# Minibinder variants against an AsnC/Lrp ligand binding domain protein

The target is the transcription regulator AsnC/Lrp ligand binding domain-containing protein.

Target sequence: MRAFVLVKAVTGKERSMLESLQGIASLEEMHFLFGEYDYILTLEVADTVTLSRLVSSRIRKIPGVAQTVTLLEAPV

Starting minibinder: GPAYQEVFVPLDTDGNGYADGMNVVIDVKEGWIAVKITDNYGMKITREEDIRFIREGIAALEKILAERDTPEARAFIRDLIRLLEEQLAALQ

Backbone model:
Amino acid sequence: MRAFVLVKAVTGKERSMLESLQGIASLEEMHFLFGEYDYILTLEVADTVTLSRLVSSRIRKIPGVAQTVTLLEAPV
Amino acid sequence: GPAYQEVFVPLDTDGNGYADGMNVVIDVKEGWIAVKITDNYGMKITREEDIRFIREGIAALEKILAERDTPEARAFIRDLIRLLEEQLAALQ
């Protein structure tokens, strides 16, 4: 399943954060943003449980990640 | 079923006493189910409140599941219910 993660970075820690994020195998794309959040990540994961664990236990634990918003959608 | 439905579940995914916010939005007119999980929602909740909110969220999603016929929508809602059931099990 495809998911998007918006990331707000801690000022001064962006480079180390980006290096750590690149180690995530499920990460397909990463784009810089202007606005409230600094980066958008595109992830491909098996299910919502795997996604939740990846975000809470890995992405949010990276030094330099201040806040995340996780977005996913499916057709009705 | 209703053309627009919304379920909000505050849940403490890391056990720090502050909830993340899971908002599930169903918009039949636009043809999508969307989920937004906001890190550090800032709501202070007790373990007992977390259990109650998760149970209420599961019940709401089960009702929505009963109202959907599309296999993709049903599978997605079941997967969300499974996520909440895992969170609930970790608290008990």

All structures and binding effects here are computed, and none is measured.

## Strand 3, its adjoining loop and helix 2

Round 1 swaps binder Trp32→Arg, and predicted affinity falls. On binder strand 3, the tryptophan only grazes target Glu73, Ala74, Pro75 and Val76, yet with arginine the complex cannot be modelled reliably. Such light contacts hardly explain the loss, though the ring may help support the strand.

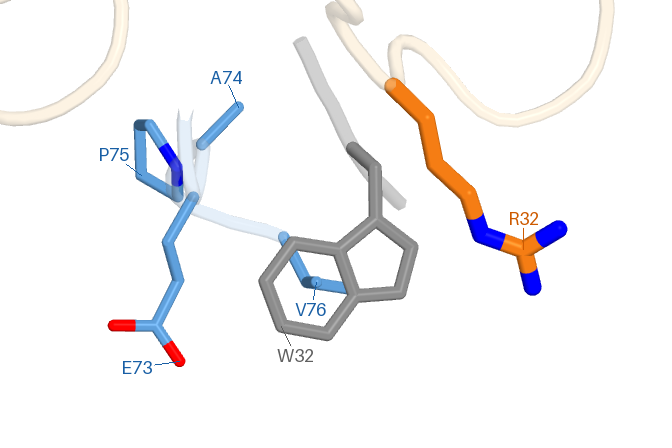
Trp32→Arg near target Glu73 to Val76, with the old side chain in gray, the new one in orange and target residues in blue. Each close-up shows one of several predicted models, with close polar atoms joined by dashes; the text counts only contacts that most of the models share.

In round 2, the Ile33→Phe variant's affinity is estimated to be far below that of the working design, still the starting sequence. Binder Ile33 pairs its backbone with target Ala74 and rests against target Val76. The variant has no dependable bound structure, perhaps because a ring cannot fit where the compact, branched side chain sits.

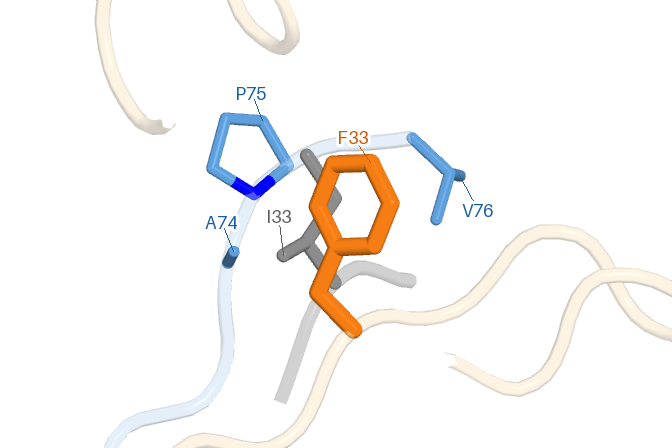
Ile33→Phe beside target Ala74, Pro75 and Val76.

Round 3, Leu83→Phe, is predicted to stabilize the complex greatly. From binder helix 2, leucine lies against target Thr48 and Val49, while phenylalanine keeps both and also reaches Ser52. Binder Phe76 trades target Met1 for Glu73, and binder Asp79 gives up a backbone hydrogen bond to target Thr48. The broader ring probably covers the target helix more fully. Phe83 enters the working design.

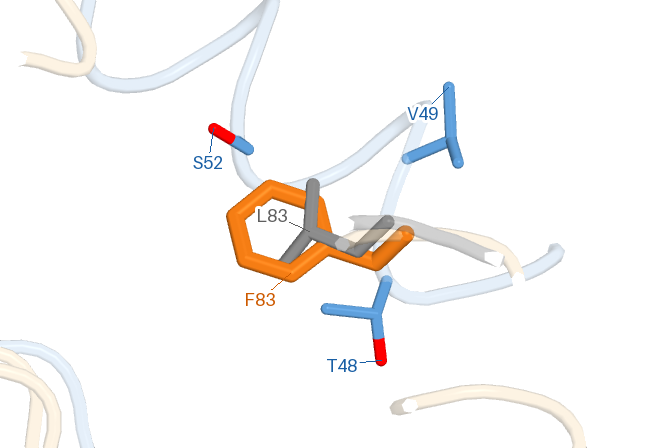
Leu83→Phe with target Thr48, Val49 and Ser52.

Round 4 tries Asp39→Trp, for a large loss of predicted affinity. In the loop after strand 3, binder Asp39 forms a salt bridge with target Arg60 and a backbone hydrogen bond with target Thr68. Tryptophan leaves the binding mode uncertain, plausibly because it removes the negative charge and crowds a polar site.

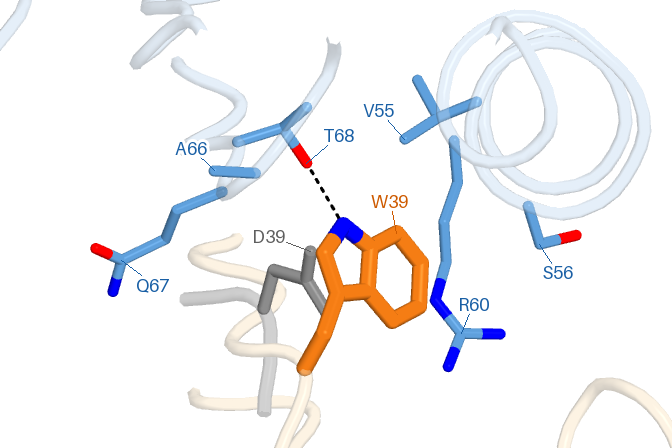
Asp39→Trp among target residues including Ser56, Arg60 and Thr68.

In round 5, Val35→Ala is estimated to bind far more weakly than the working design. Binder Val35, midway along strand 3, both hydrogen-bonds to the backbone of target Leu72 and nestles against it. Alanine yields no trustworthy complex. Its backbone could make the same bond, so lost hydrophobic contact or a weaker preference for strands is the likelier cause.

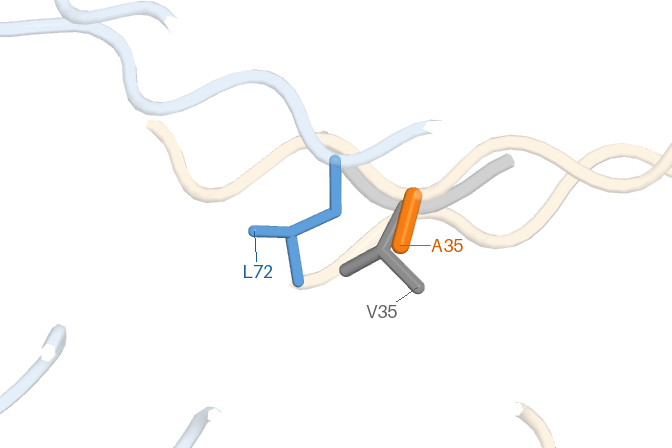
Val35→Ala opposite target Leu72.

Round 6 swaps Val35→Trp, which strongly destabilizes the modelled complex. The fit against target Leu72 gives way to an uncertain placement. With both a smaller and a much larger residue faring badly, this position appears to need something near valine's size and shape.

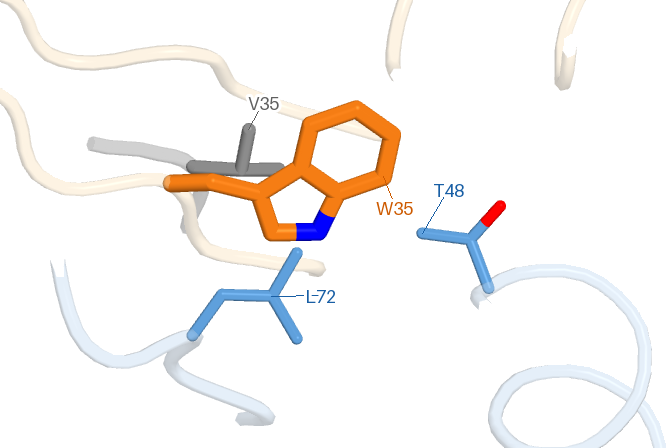
Val35→Trp with target Thr48 and Leu72.

Round 7, Asp79→Glu, brings a steep drop in predicted affinity. Binder Asp79, on helix 2, hydrogen-bonds to the backbone and side chain of target Thr48, despite the like charge of target Asp47 nearby. Glutamate keeps the charge but gives no reliable complex, suggesting that its extra length puts the carboxylate out of position.

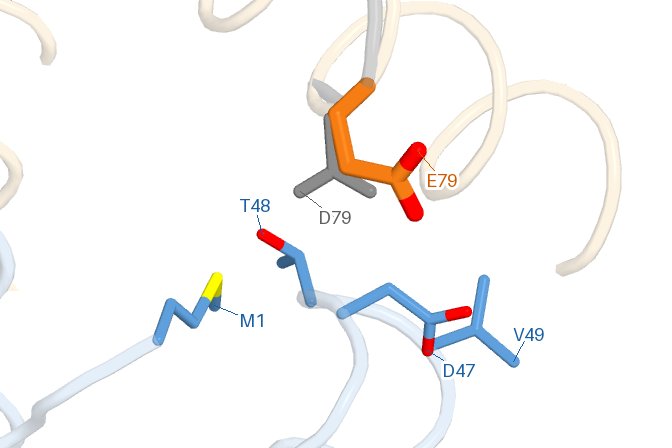
Asp79→Glu, laid onto the earlier design's pose, near target Met1, Asp47, Thr48 and Val49.

## Around target Arg60 and Val76

In round 8, the Thr13→Leu variant's computed affinity is lower than the working design's. Binder Thr13 hydrogen-bonds from a loop to target Arg60. Leucine has no hydroxyl and merely brushes target Ser52 and Ser56, which seems a poor return for the lost polar contact.

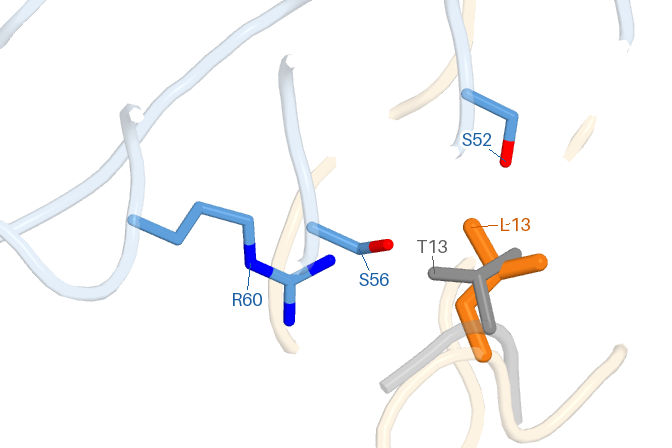
Thr13→Leu near target Ser52, Ser56 and Arg60.

Round 9 swaps binder Thr70→Arg and is predicted to destabilize the complex. This loop threonine leans on target Val76, and arginine contacts both Val76 and its neighbour Pro75. The wider contact does not explain the decline, although a long, charged side chain may suit these nonpolar residues poorly.

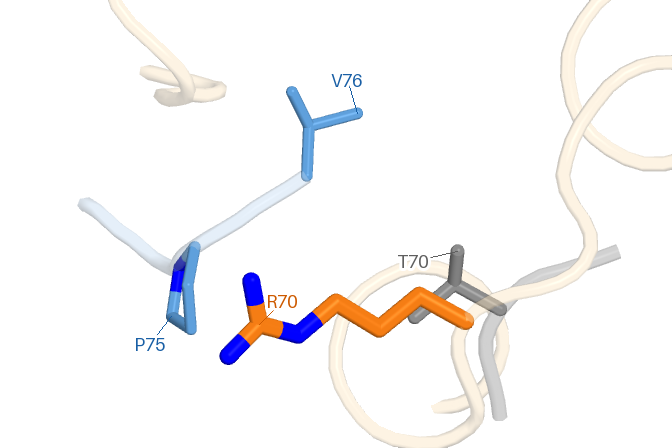
Binder Thr70→Arg beside target Pro75 and Val76.

Round 10 tries Ala73→Leu, and predicted affinity falls sharply. Binder Ala73, on helix 2, sits against target Val76. With leucine, the binder cannot be placed with confidence. There may be room for little more than a methyl group beside the target's C-terminal end.

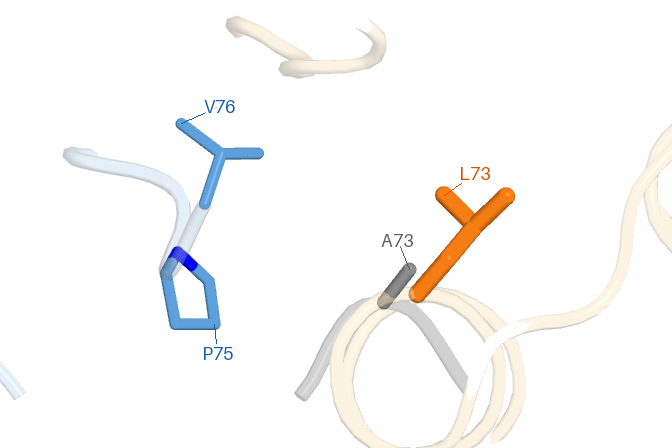
Ala73→Leu with target Pro75 and Val76.

Round 11 repeats Ile33→Phe, now with Phe83 present, and estimated affinity is far below the working design's. Isoleucine's backbone bond to target Ala74 and its contact with Val76 again give way to an unresolved complex. The improvement on helix 2 apparently cannot offset a poor fit here.

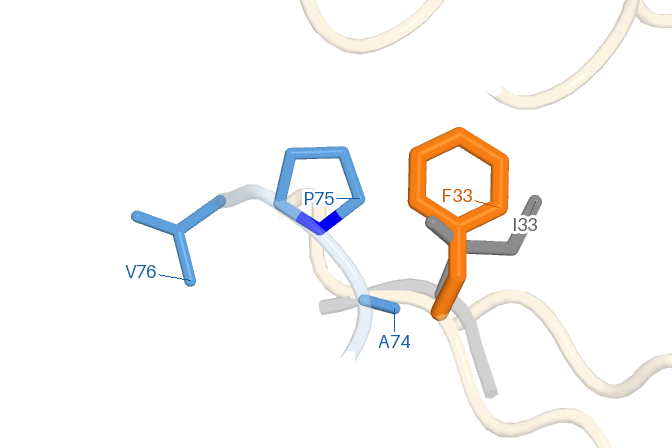
Ile33→Phe in round 11, with target Ala74, Pro75 and Val76.

## The paired strands and the flanking helix

Round 12, Lys36→Leu, is computed to destabilize the complex severely. Binder Lys36 lies across target Val69 and Leu71, presumably using the hydrocarbon part of its side chain. Leucine is hydrophobic yet produces no credible bound arrangement. Its shorter, branched shape may be unable to follow the same path.

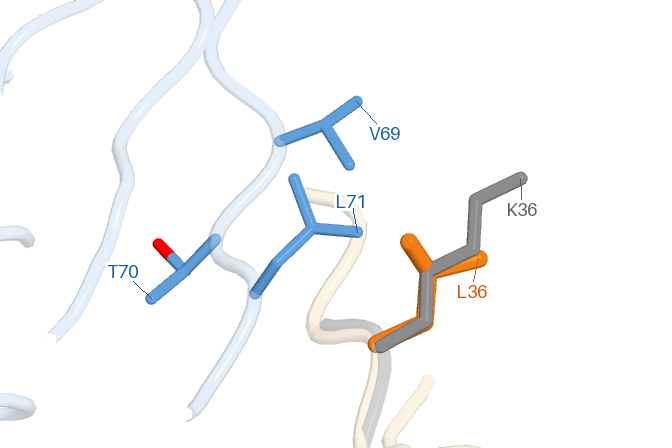
Lys36→Leu opposite target Val69, Thr70 and Leu71.

Round 13 swaps Ala73→Phe, at a large cost in predicted affinity. Where alanine meets target Val76, the ring only skims Pro75. Binder Gly31 and Ile33 lose their backbone bonds to target Val76 and Ala74, and Ile33 no longer rests on Val76. New contacts from binder Thr38, Asp39 and Phe76 to target Val69, Thr68 and Pro75, respectively, do not compensate. Bulk here seems to pry open the end of the strand pairing.

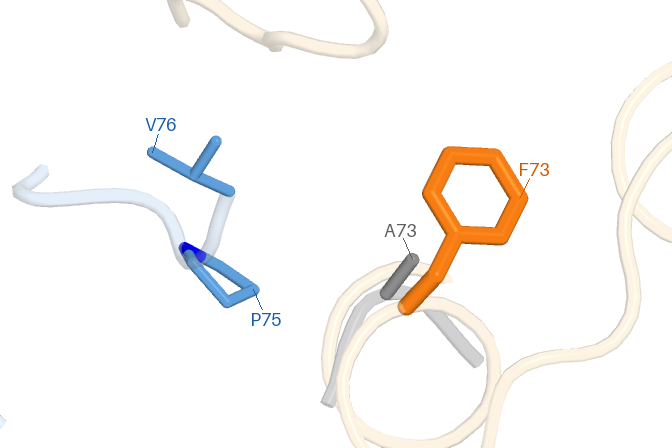
Ala73→Phe near target Pro75 and Val76.

In round 14, Asp79→Ser is expected to bind much more weakly than the working design. Serine removes the like charge beside target Asp47, but the modelled complex becomes unreliable. Together with the glutamate result, this suggests that aspartate's precise reach to target Thr48 matters more than the repulsion.

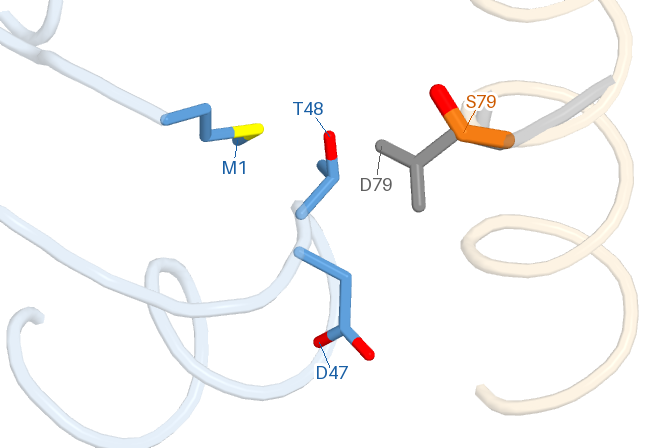
Asp79→Ser, laid onto the earlier design's pose, near target Met1, Asp47 and Thr48.

Round 15, Gly31→Pro, greatly destabilizes the predicted complex. Binder Gly31 makes a backbone hydrogen bond with target Val76, whereas the variant has no well-defined binding mode. Proline lacks an amide hydrogen and restricts backbone angles, and either could disrupt this end of strand 3.

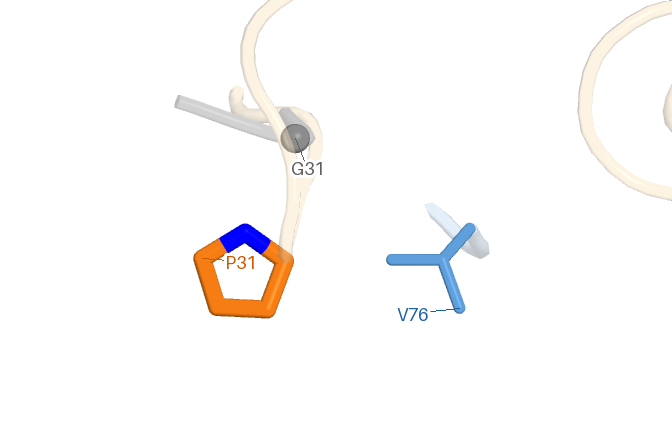
Gly31→Pro beside target Val76.

Round 16 tries Ile37→Leu, giving a heavy loss of predicted affinity. Binder Ile37 pairs its backbone with target Thr70, and with leucine no convincing complex emerges. That backbone contact alone does not explain the result, but isoleucine's branching at the beta carbon may help hold the strand in shape.

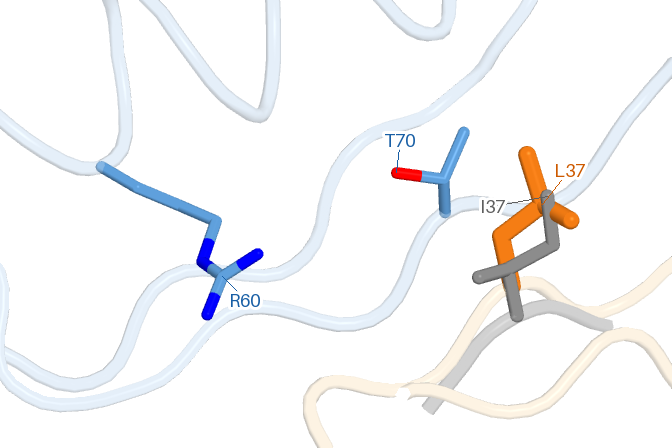
Ile37→Leu with target Arg60 and Thr70.

In round 17, the Ala34→Thr variant's affinity is estimated to be far above the working design's. Either residue makes only faint contact with target Leu72 and Glu73. However, binder Trp32 now settles against target Glu73, Ala74 and Pro75, while binder Thr70 leaves target Val76. The benefit looks indirect, with strand-favoring threonine perhaps steadying strand 3. Thr34 is carried forward.

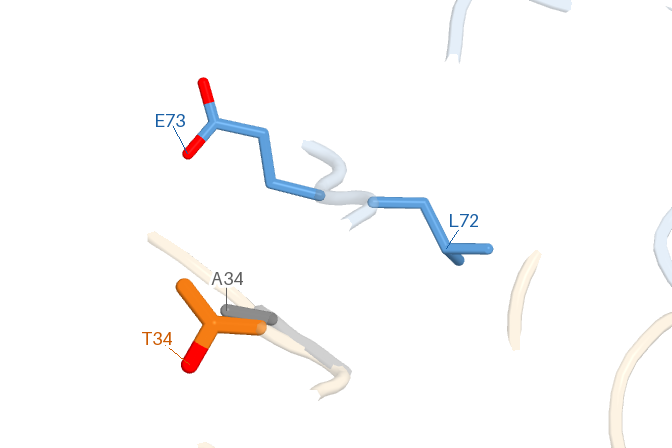
Ala34→Thr opposite target Leu72 and Glu73.

Round 18, Lys36→Met, leaves the predicted stability of the complex about unchanged. Methionine covers target Val69 and Leu71 as lysine does. Set beside the leucine result, this suggests that a long, unbranched chain matters more than charge. The working design keeps Lys36.

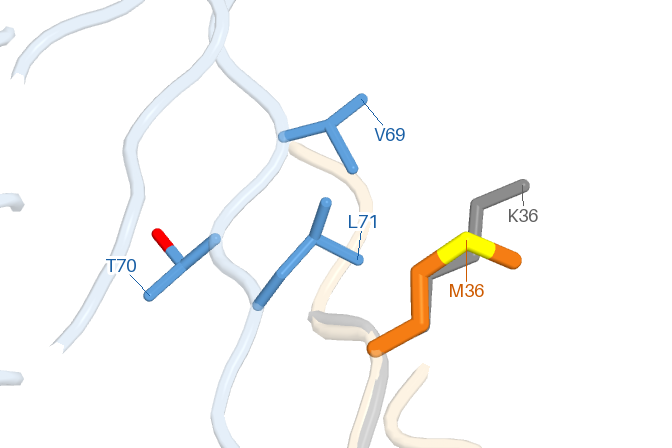
Lys36→Met opposite target Val69, Thr70 and Leu71.

## The whole interface

The best design carries Leu83→Phe and Ala34→Thr, and is predicted to bind far better than the start, with a confidently modelled interface.

Final minibinder: GPAYQEVFVPLDTDGNGYADGMNVVIDVKEGWITVKITDNYGMKITREEDIRFIREGIAALEKILAERDTPEARAFIRDLIRFLEEQLAALQ

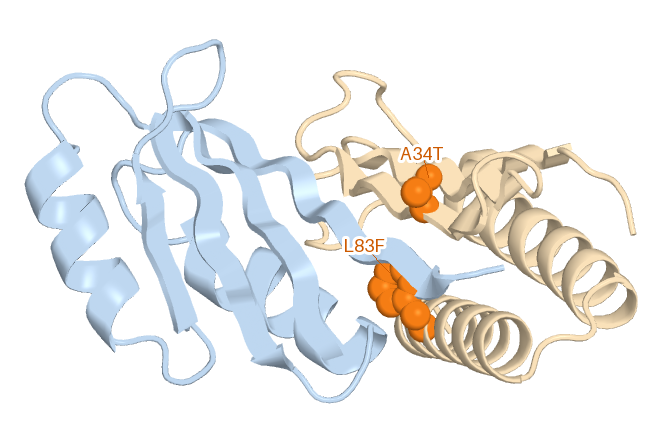
The final complex, with the target in pale blue, the binder in pale orange and side chains that differ from the start as orange spheres.

The predictions favor a binder strand whose backbone pairs through Gly31, Ile33, Val35 and Ile37 with target Val76, Ala74, Leu72 and Thr70. Along it they prefer glycine at 31, tryptophan at 32, beta-branched residues at 33, 34, 35 and 37, and a long, unbranched lysine or methionine at 36.

Around target Arg60 they favor polar partners: binder Thr13 for a hydrogen bond and Asp39 for a salt bridge, alongside the untested salt bridges from binder Asp14 and Asp20. Against the target helix, they favor aspartate at binder position 79 to hydrogen-bond with target Thr48, and phenylalanine at 83 to cover target Thr48, Val49 and Ser52.

On the binder, the predictions argue against added bulk at 33, 35 and 73, alanine at 35, proline at 31, arginine at 32 or 70, and hydrophobic replacements at 13 or 39. Even Asp79→Glu and Ile37→Leu carry large predicted costs, so side-chain length and branching deserve as much care as charge and polarity.